# A nanobody on the CUB domain of human enteropeptidase

We start with a nanobody that lays its CDR2 and CDR3 loops across the strands and neighbouring loops of its target, the CUB domain of human enteropeptidase. Every structure and binding effect we discuss comes from computation rather than measurement.

Here is the target: CGGPFELWEPNTTFSSTNFPNSYPNLAFCVWILNAQKGKNIQLHFQEFDLENINDVVEIRDGEEADSLLLAVYTGPGPVKDVFSTTNRMTVLLITNDVLARGGFKANFTTG

And here is the starting binder: DVQLVESGGGLVQPGGSLRLSCAASGRPLSRFVTGWFRQAPGKEREFIGAIYYIGIGTYYAVSEKGRFTISRDNSKNTLYLQMNSLRPEDTAVYYCAAAHSLRYFLRPGGYAYWGQGTLVTVSS

Computed backbone of the complex, before any changes:
């Protein structure tokens, strides 16, 4: 699905691959959300529809593989906003080899 | 720190299979993005693929074309590369590597820890 993608501008909208059409099976997609030093990130999902259990969106507080896990979302939405404690947040779409759904559309703000 | 040691390289005939292992010590591989690269003579180090979760979070370079499978056994702290339908073009030194960052795992510069490499030669 390309990437990892780096997003720097607040209020930037991003989406799963092929949105609003089905996201790919066996995907590992990464979005790095960036804020200025000293600012936090608020992530909002405008649309969210994943195949339950086996396809997940993972949100981490930072850009490291072992950064604190803030949320793991699956299934149909809506889902709650996610707030970072750092100026970095990583959104990961991880899908298996079976049925995909429409995916997600999201934006972030900084504060 | 994590130390990585590859094994399993050798001479194999075209069409054959080979499984490479990468034993890790010091820290659990589950704390990293872990992946495989290769470097053929006269070429730059080429990304093969990486794994984040056991069996779910794998990312393969398009050039791999389904012949290679990456897996990780966290209980043995070992990363594997299963290579099938090998071709002479697969001849290279194969490296395992571990990265802290989710930002740069497609590039060699994004990896903090490297094995010494294991040579795979595919020749009739």
């Amino acid at each position: 699905c390309g990437g990892p993608f780096e997003l720097w501008e607040p209020n930037t909208t991003f989406s799963s691959t092929n949105f609003p059409n089905s996201y790919p099976n066996l995907a590992f997609c990464v979005w790095i959300l960036n804020a200025q030093k000293g600012k936090n990130i608020q992530l909002h999902f405008q649309e969210f529809d994943l195949e339950n259990i086996n396809d997940v969106v993972e949100i981490r507080d930072g850009e490291e593989a072992d950064s604190l896990l803030l949320a793991v979302y699956t299934g149909p939405g809506p889902v709650k906003d996610v707030f970072s404690t750092t100026n970095r947040m990583t959104v990961l779409l991880i899908t298996n080899d079976v049925l995909a759904r429409g995916g997600f559309k999201a934006n972030f703000t900084t504060g | 720190d994590v130390q990585l040691v590859e094994s399993g390289g050798g001479l194999v005939q075209p069409g054959g299979s080979l499984r490479l292992s990468c034993a890790a010590s010091g820290r659990p591989l589950s704390r990293f993005v872990t992946g495989w690269f290769r470097q053929a003579p006269g070429k730059e180090r080429e990304f093969i693929g990486a794994i984040y979760y056991i069996g779910i979070g794998t990312y393969y370079a398009v050039s791999e074309k389904g012949r290679f499978t990456i897996s990780r056994d966290n209980s043995k702290n070992t990363l594997y590369l299963q290579m099938n339908s090998l071709r002479p073009e697969d001849t290279a030194v194969y490296y395992c590597a571990a990265a802290h960052s989710l930002r740069y795992f497609l590039r060699p510069g994004g990896y903090a820890y490297w094995g010494q490499g294991t040579l795979v030669t595919v020749s009739s």

Numbering is sequential along each chain, with no antibody scheme. In CDR2, Tyr52 rests on target Phe28, Ala65 and Leu92, while Tyr53 hydrogen-bonds to target Glu58 and Arg60. In CDR3, His100 and Leu102 pair backbones with target Ala65 and Glu63, Arg103 forms salt bridges with target Glu6 and Glu63, and Phe105 covers target Pro4 and Phe28.

## Phe105→Trp

Phe105→Trp leaves predicted affinity about the same. The larger ring still covers target Pro4 and Phe28 and also reaches Val30, but the extra contact brings no clear benefit. We keep the starting design.

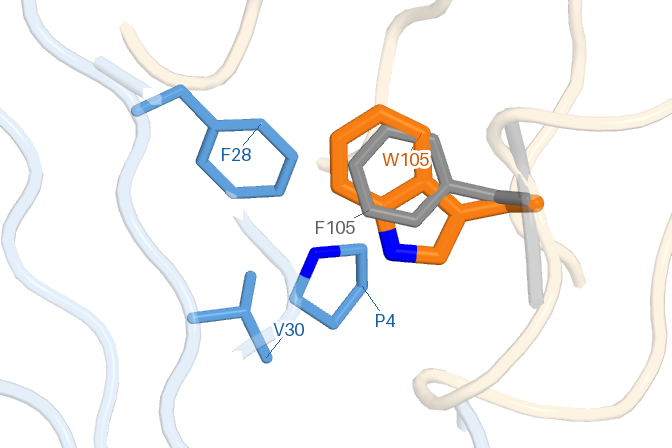
Phe105→Trp, with the old side chain gray, the new one orange, and target Pro4, Phe28 and Val30 blue. Only one of the repeated predictions is pictured each time, with dashes for its possible hydrogen bonds; the description keeps to bonds found in a majority of the models.

## Arg31→Asp + His100→Arg + Tyr104→Gly

Arg31→Asp + His100→Arg + Tyr104→Gly gives a predicted loss. Binder Arg100 makes salt bridges with target Glu64 and Asp66, but in CDR1, Asp31 puts a negative charge beside that same Asp66. Binder Tyr53 also loses its packing against target Glu58 and Ile94. Repulsion may contribute, though we cannot separate the substitutions here.

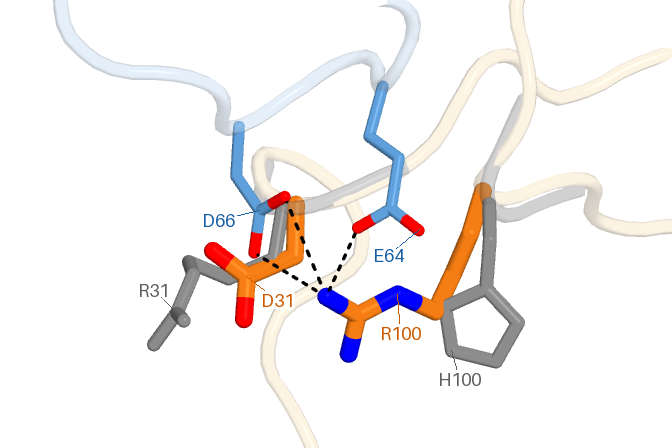
His100→Arg and Arg31→Asp with target Glu64 and Asp66.

## Arg31→Glu + His100→Tyr

With Arg31→Glu + His100→Tyr, the variant is about level by the score, so the start stays. Binder Tyr100 preserves the backbone bond to target Ala65, while binder Glu31 sits near target Asp66. Like charges at this spot, then, do not always bring a net loss.

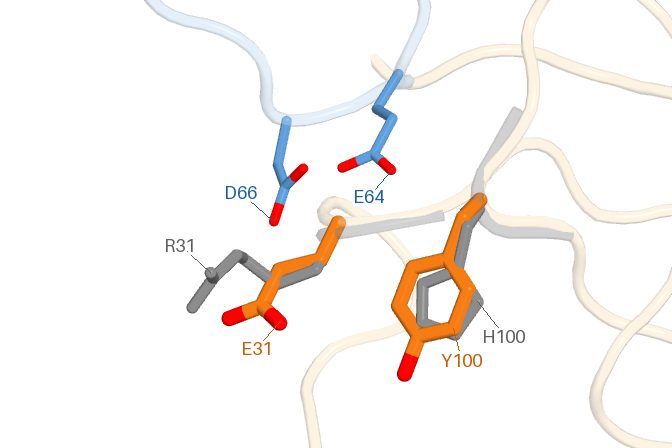
His100→Tyr and Arg31→Glu with target Glu64 and Asp66.

## Leu102→Phe + Phe105→Trp

Leu102→Phe + Phe105→Trp is predicted to strengthen binding and becomes the best design so far. The old leucine lies along target Glu63 to Ala65. The phenylalanine gives up the backbone bond to target Glu63, keeps Ala65 and Leu92, and reaches Phe28 and Val30. Binder Trp105 shares this hydrophobic patch, touches target Gly2 and hydrogen-bonds to the backbone of target Gly3.

Recall that tryptophan alone changes little. We can infer that binder Phe102 matters, perhaps because the two rings cover the patch together.

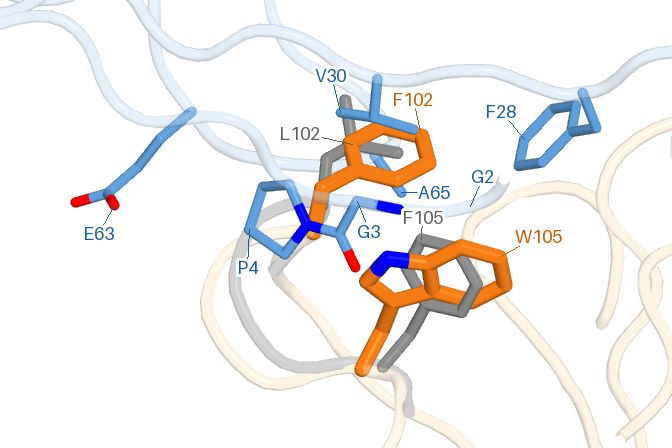
Leu102→Phe + Phe105→Trp with target Gly2, Gly3, Pro4, Phe28, Val30, Glu63 and Ala65.

## Trp105→Ser

Predicted affinity is far lower with Trp105→Ser. Serine only grazes target Pro4 and Phe28, and the indole's packing and its bond to target Gly3 disappear. Binder Tyr52 also loses its hydrogen bonds to target Arg60 and Ala65. A small polar side chain probably leaves the patch uncovered, and we keep tryptophan.

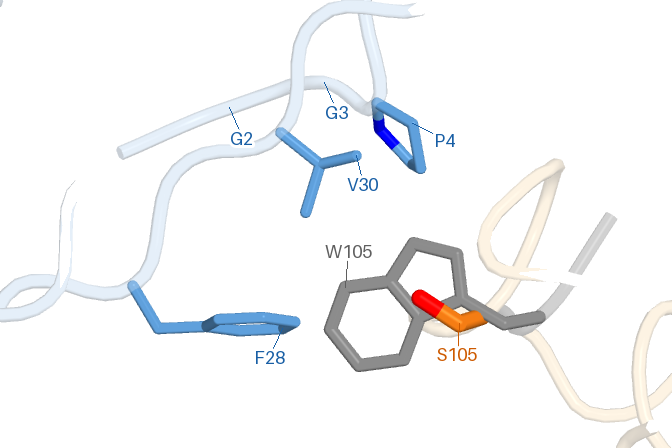
Trp105→Ser with target Gly2, Gly3, Pro4, Phe28 and Val30.

## Phe32→Tyr + Leu106→Tyr

The variant Phe32→Tyr + Leu106→Tyr is inferior by the score. In CDR1, either ring at position 32 merely brushes target Ala65. Binder Tyr106 makes more contact than leucine, lying against target Gly2 and Gly3 and bonding to the latter's backbone. Meanwhile, binder Tyr52 leaves target Leu92, and binder Tyr53 loses its bond to target Arg60. Those CDR2 losses may outweigh the local gain.

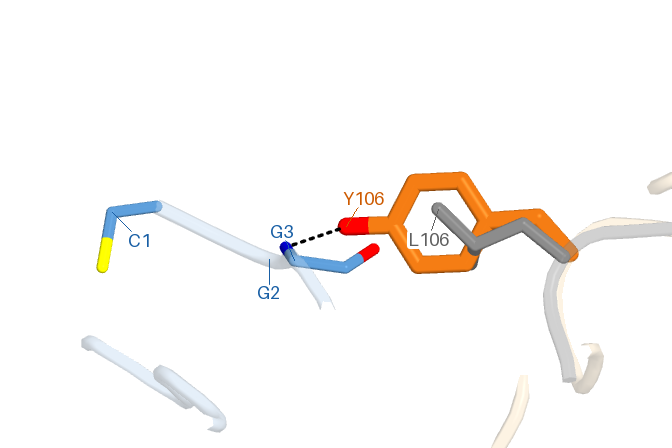
Leu106→Tyr with target Cys1, Gly2 and Gly3.

## Tyr104→Gly

The modelled interface improves with Tyr104→Gly, and we carry it forward. The contacts do not explain why: the tyrosine has no stable partner on the target, and glycine only skims target Pro4. Perhaps glycine's backbone freedom helps CDR3 seat the neighbouring side chains. Notice that this substitution also appears in an earlier losing combination, so a group's result need not describe each member.

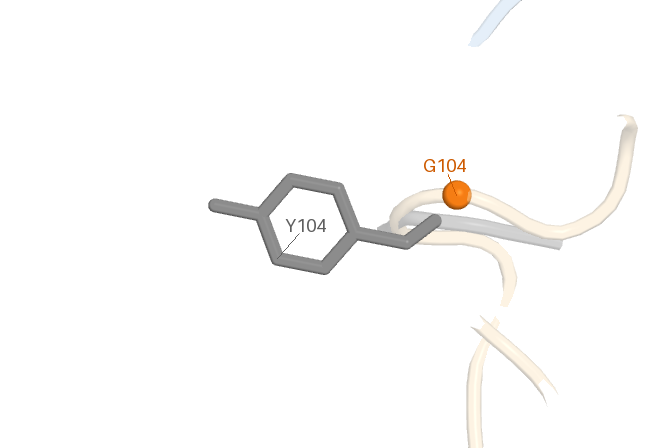
Tyr104→Gly, with no target residue close enough to draw.

## Val33→Ile + Ile54→Asn + His100→Arg

Val33→Ile + Ile54→Asn + His100→Arg brings a slight predicted loss. In CDR1, the longer Ile33 settles against target Ala65, which valine hardly reaches, and binder Arg100 retains the backbone bond there. Neither residue at binder position 54 holds a steady contact, yet CDR2 rearranges, with its Tyr52 taking over target Glu58 from its Tyr53. We cannot assign the loss from this variant alone.

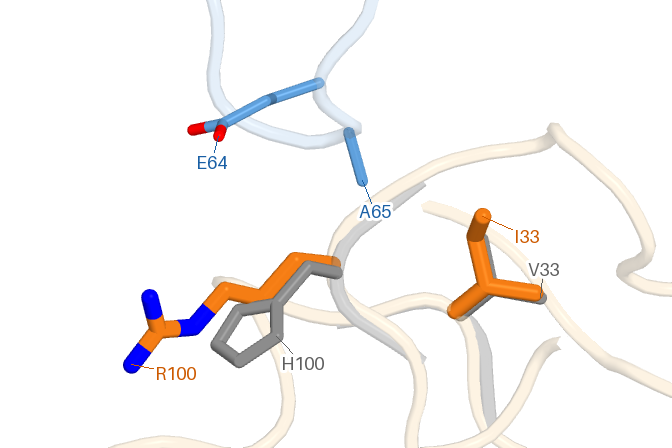
His100→Arg and Val33→Ile with target Glu64 and Ala65.

## Arg31→Glu + Gly57→Pro + Arg103→Tyr

Arg31→Glu + Gly57→Pro + Arg103→Tyr is predicted to weaken binding greatly. The binder cannot be placed reliably, so we reason from what is removed. In the best design so far, Arg31 pairs with target Asp66, while Arg103 pairs with target Glu6 and Glu63 and hydrogen-bonds to target Asn34. Losing these positive charges against an acidic surface is a plausible cause, though proline may also distort CDR2.

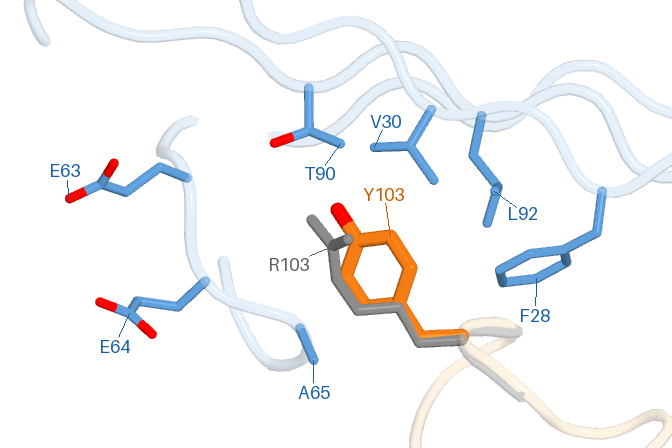
Arg103→Tyr, with the old binder laid onto the new pose, beside target Phe28, Val30, Glu63, Glu64, Ala65, Thr90 and Leu92.

## His100→Tyr + Phe102→Leu + Trp105→Arg

For His100→Tyr + Phe102→Leu + Trp105→Arg, the predicted loss is large. The pose is too uncertain to give us new contacts. This variant removes both CDR3 rings from the patch around target Phe28 and offers a charge that would be costly to bury there. That is a likely explanation, although no substitution is isolated.

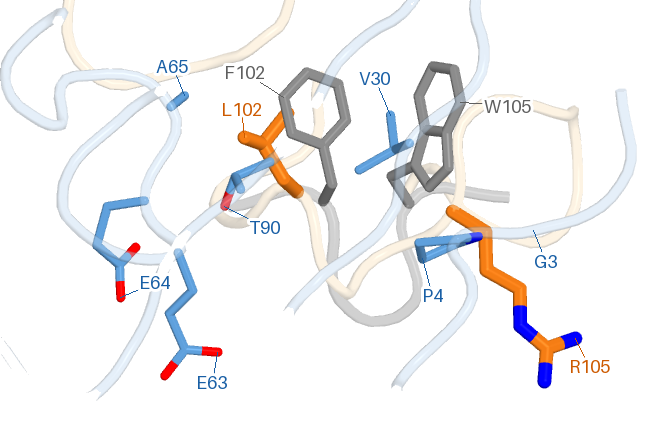
Phe102→Leu and Trp105→Arg with target Gly3, Pro4, Val30, Glu63, Glu64, Ala65 and Thr90.

## Ile54→Asn

With Ile54→Asn alone, the modelled interface deteriorates. Isoleucine has no lasting target contact, and asparagine scarcely reaches target Glu58 and Arg60. But again binder Tyr52 moves to target Glu58, leaving target Ala65, and binder Tyr53 loses its bond to that glutamate. The isoleucine, which we keep, may help organize CDR2.

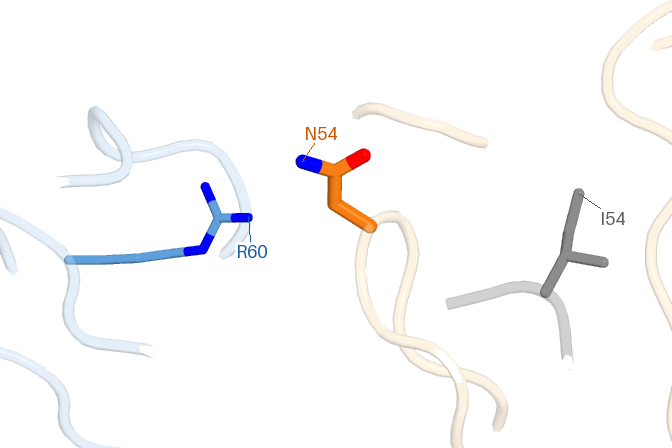
Ile54→Asn near target Arg60, with the old binder laid onto the new pose.

## Val33→Ile + His100→Arg + Ala112→Asp

Val33→Ile + His100→Arg + Ala112→Asp yields a slight predicted gain and becomes the best design so far. Binder Ile33 adds packing against target Ala65, and binder Arg100 keeps the backbone bond. Position 112 in CDR3 has no steady contact before or after. Binder Phe102 trades target Phe28 for Glu64, Ala65 and a backbone bond to Glu63, while binder Trp105 loses its bond to target Gly3. A closer fit along the acidic loop may explain the gain, but the credit stays with the group.

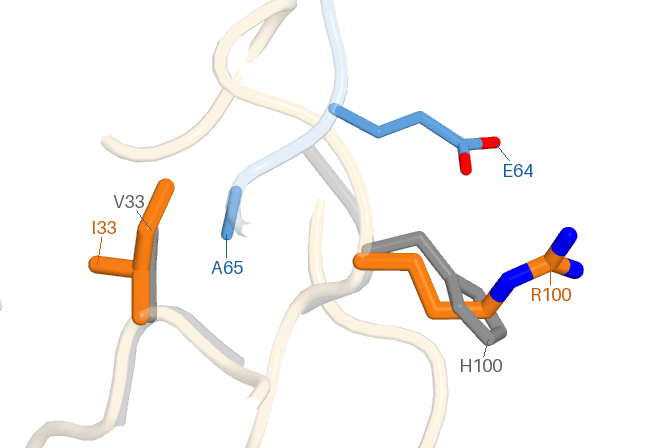
His100→Arg and Val33→Ile beside target Glu64 and Ala65.

## Gly109→Glu

Gly109→Glu makes little difference to predicted affinity, and we do not carry it forward. Neither residue at this CDR3 position engages the target steadily. Elsewhere, the salt bridge from binder Arg31 to target Asp66 drops out and binder Ile56 meets target Asn96, with no clear net effect.

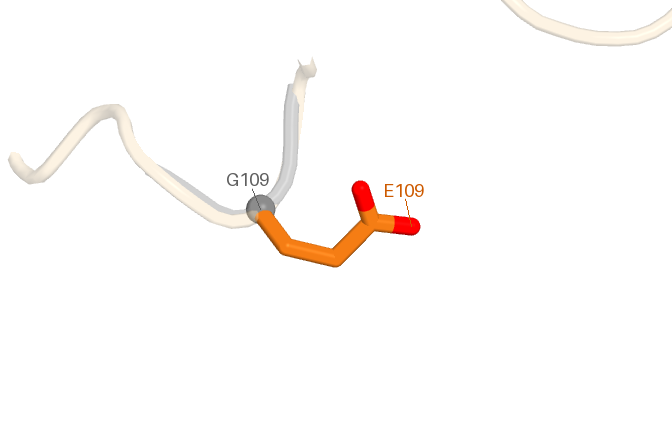
Gly109→Glu, with no target residue near enough to show.

## Tyr53→Glu

Tyr53→Glu is roughly a tie by the score, so tyrosine stays. Glutamate gives up the hydrogen bonds to target Glu58 and Arg60 and the packing against target Ile94, and it sets a like charge near Glu58. However, binder Tyr52 picks up target Glu58 and Ile94, which may compensate.

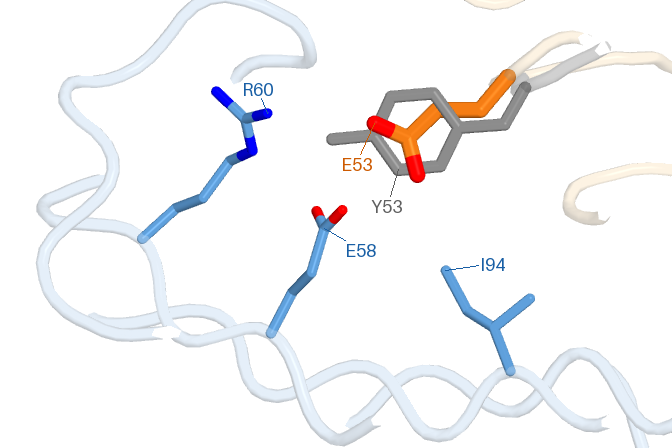
Tyr53→Glu with target Glu58, Arg60 and Ile94.

## Val33→Ile + His100→Arg + Leu102→Phe + Tyr104→Gly + Phe105→Trp + Ala112→Asp

These substitutions make up the best design overall. It is far superior to the start by the score, and its interface is predicted with moderate confidence.

Here is its sequence: DVQLVESGGGLVQPGGSLRLSCAASGRPLSRFITGWFRQAPGKEREFIGAIYYIGIGTYYAVSEKGRFTISRDNSKNTLYLQMNSLRPEDTAVYYCAAARSFRGWLRPGGYDYWGQGTLVTVSS

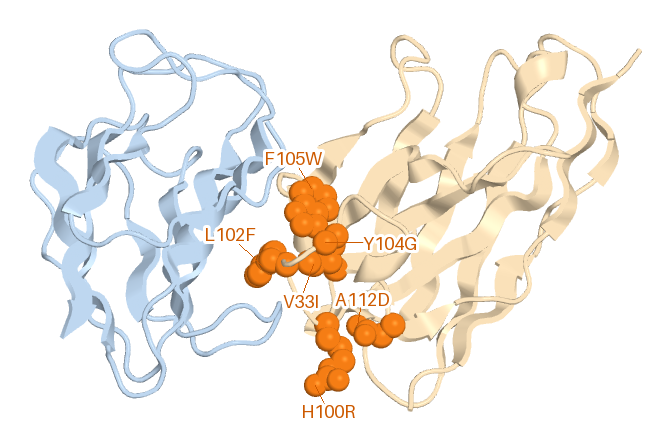
The whole final complex, with the target pale blue, the binder pale orange and side chains that differ from the start as orange spheres.

So what does this target want? The predictions favor aromatic side chains at binder positions 102 and 105, together covering target Phe28, Val30 and Leu92, with glycine at binder position 104. Around that core, the favored design answers acids with arginines: binder Arg103 meets target Glu6 and Glu63, and binder Arg27 and Arg31 meet target Asp66, although the Arg31 bridge appears dispensable. Binder position 100 bonds through its backbone and accepts several side chains.

In CDR2, the predictions favor keeping Ile54, with Tyr52 seated on the target's hydrophobic patch, while position 53 tolerates glutamate. They argue against asparagine at binder position 54 and a small polar residue at 105. Less directly, they warn against putting a charge at 105, removing Arg103, or gaining contacts at the rim at the expense of CDR2.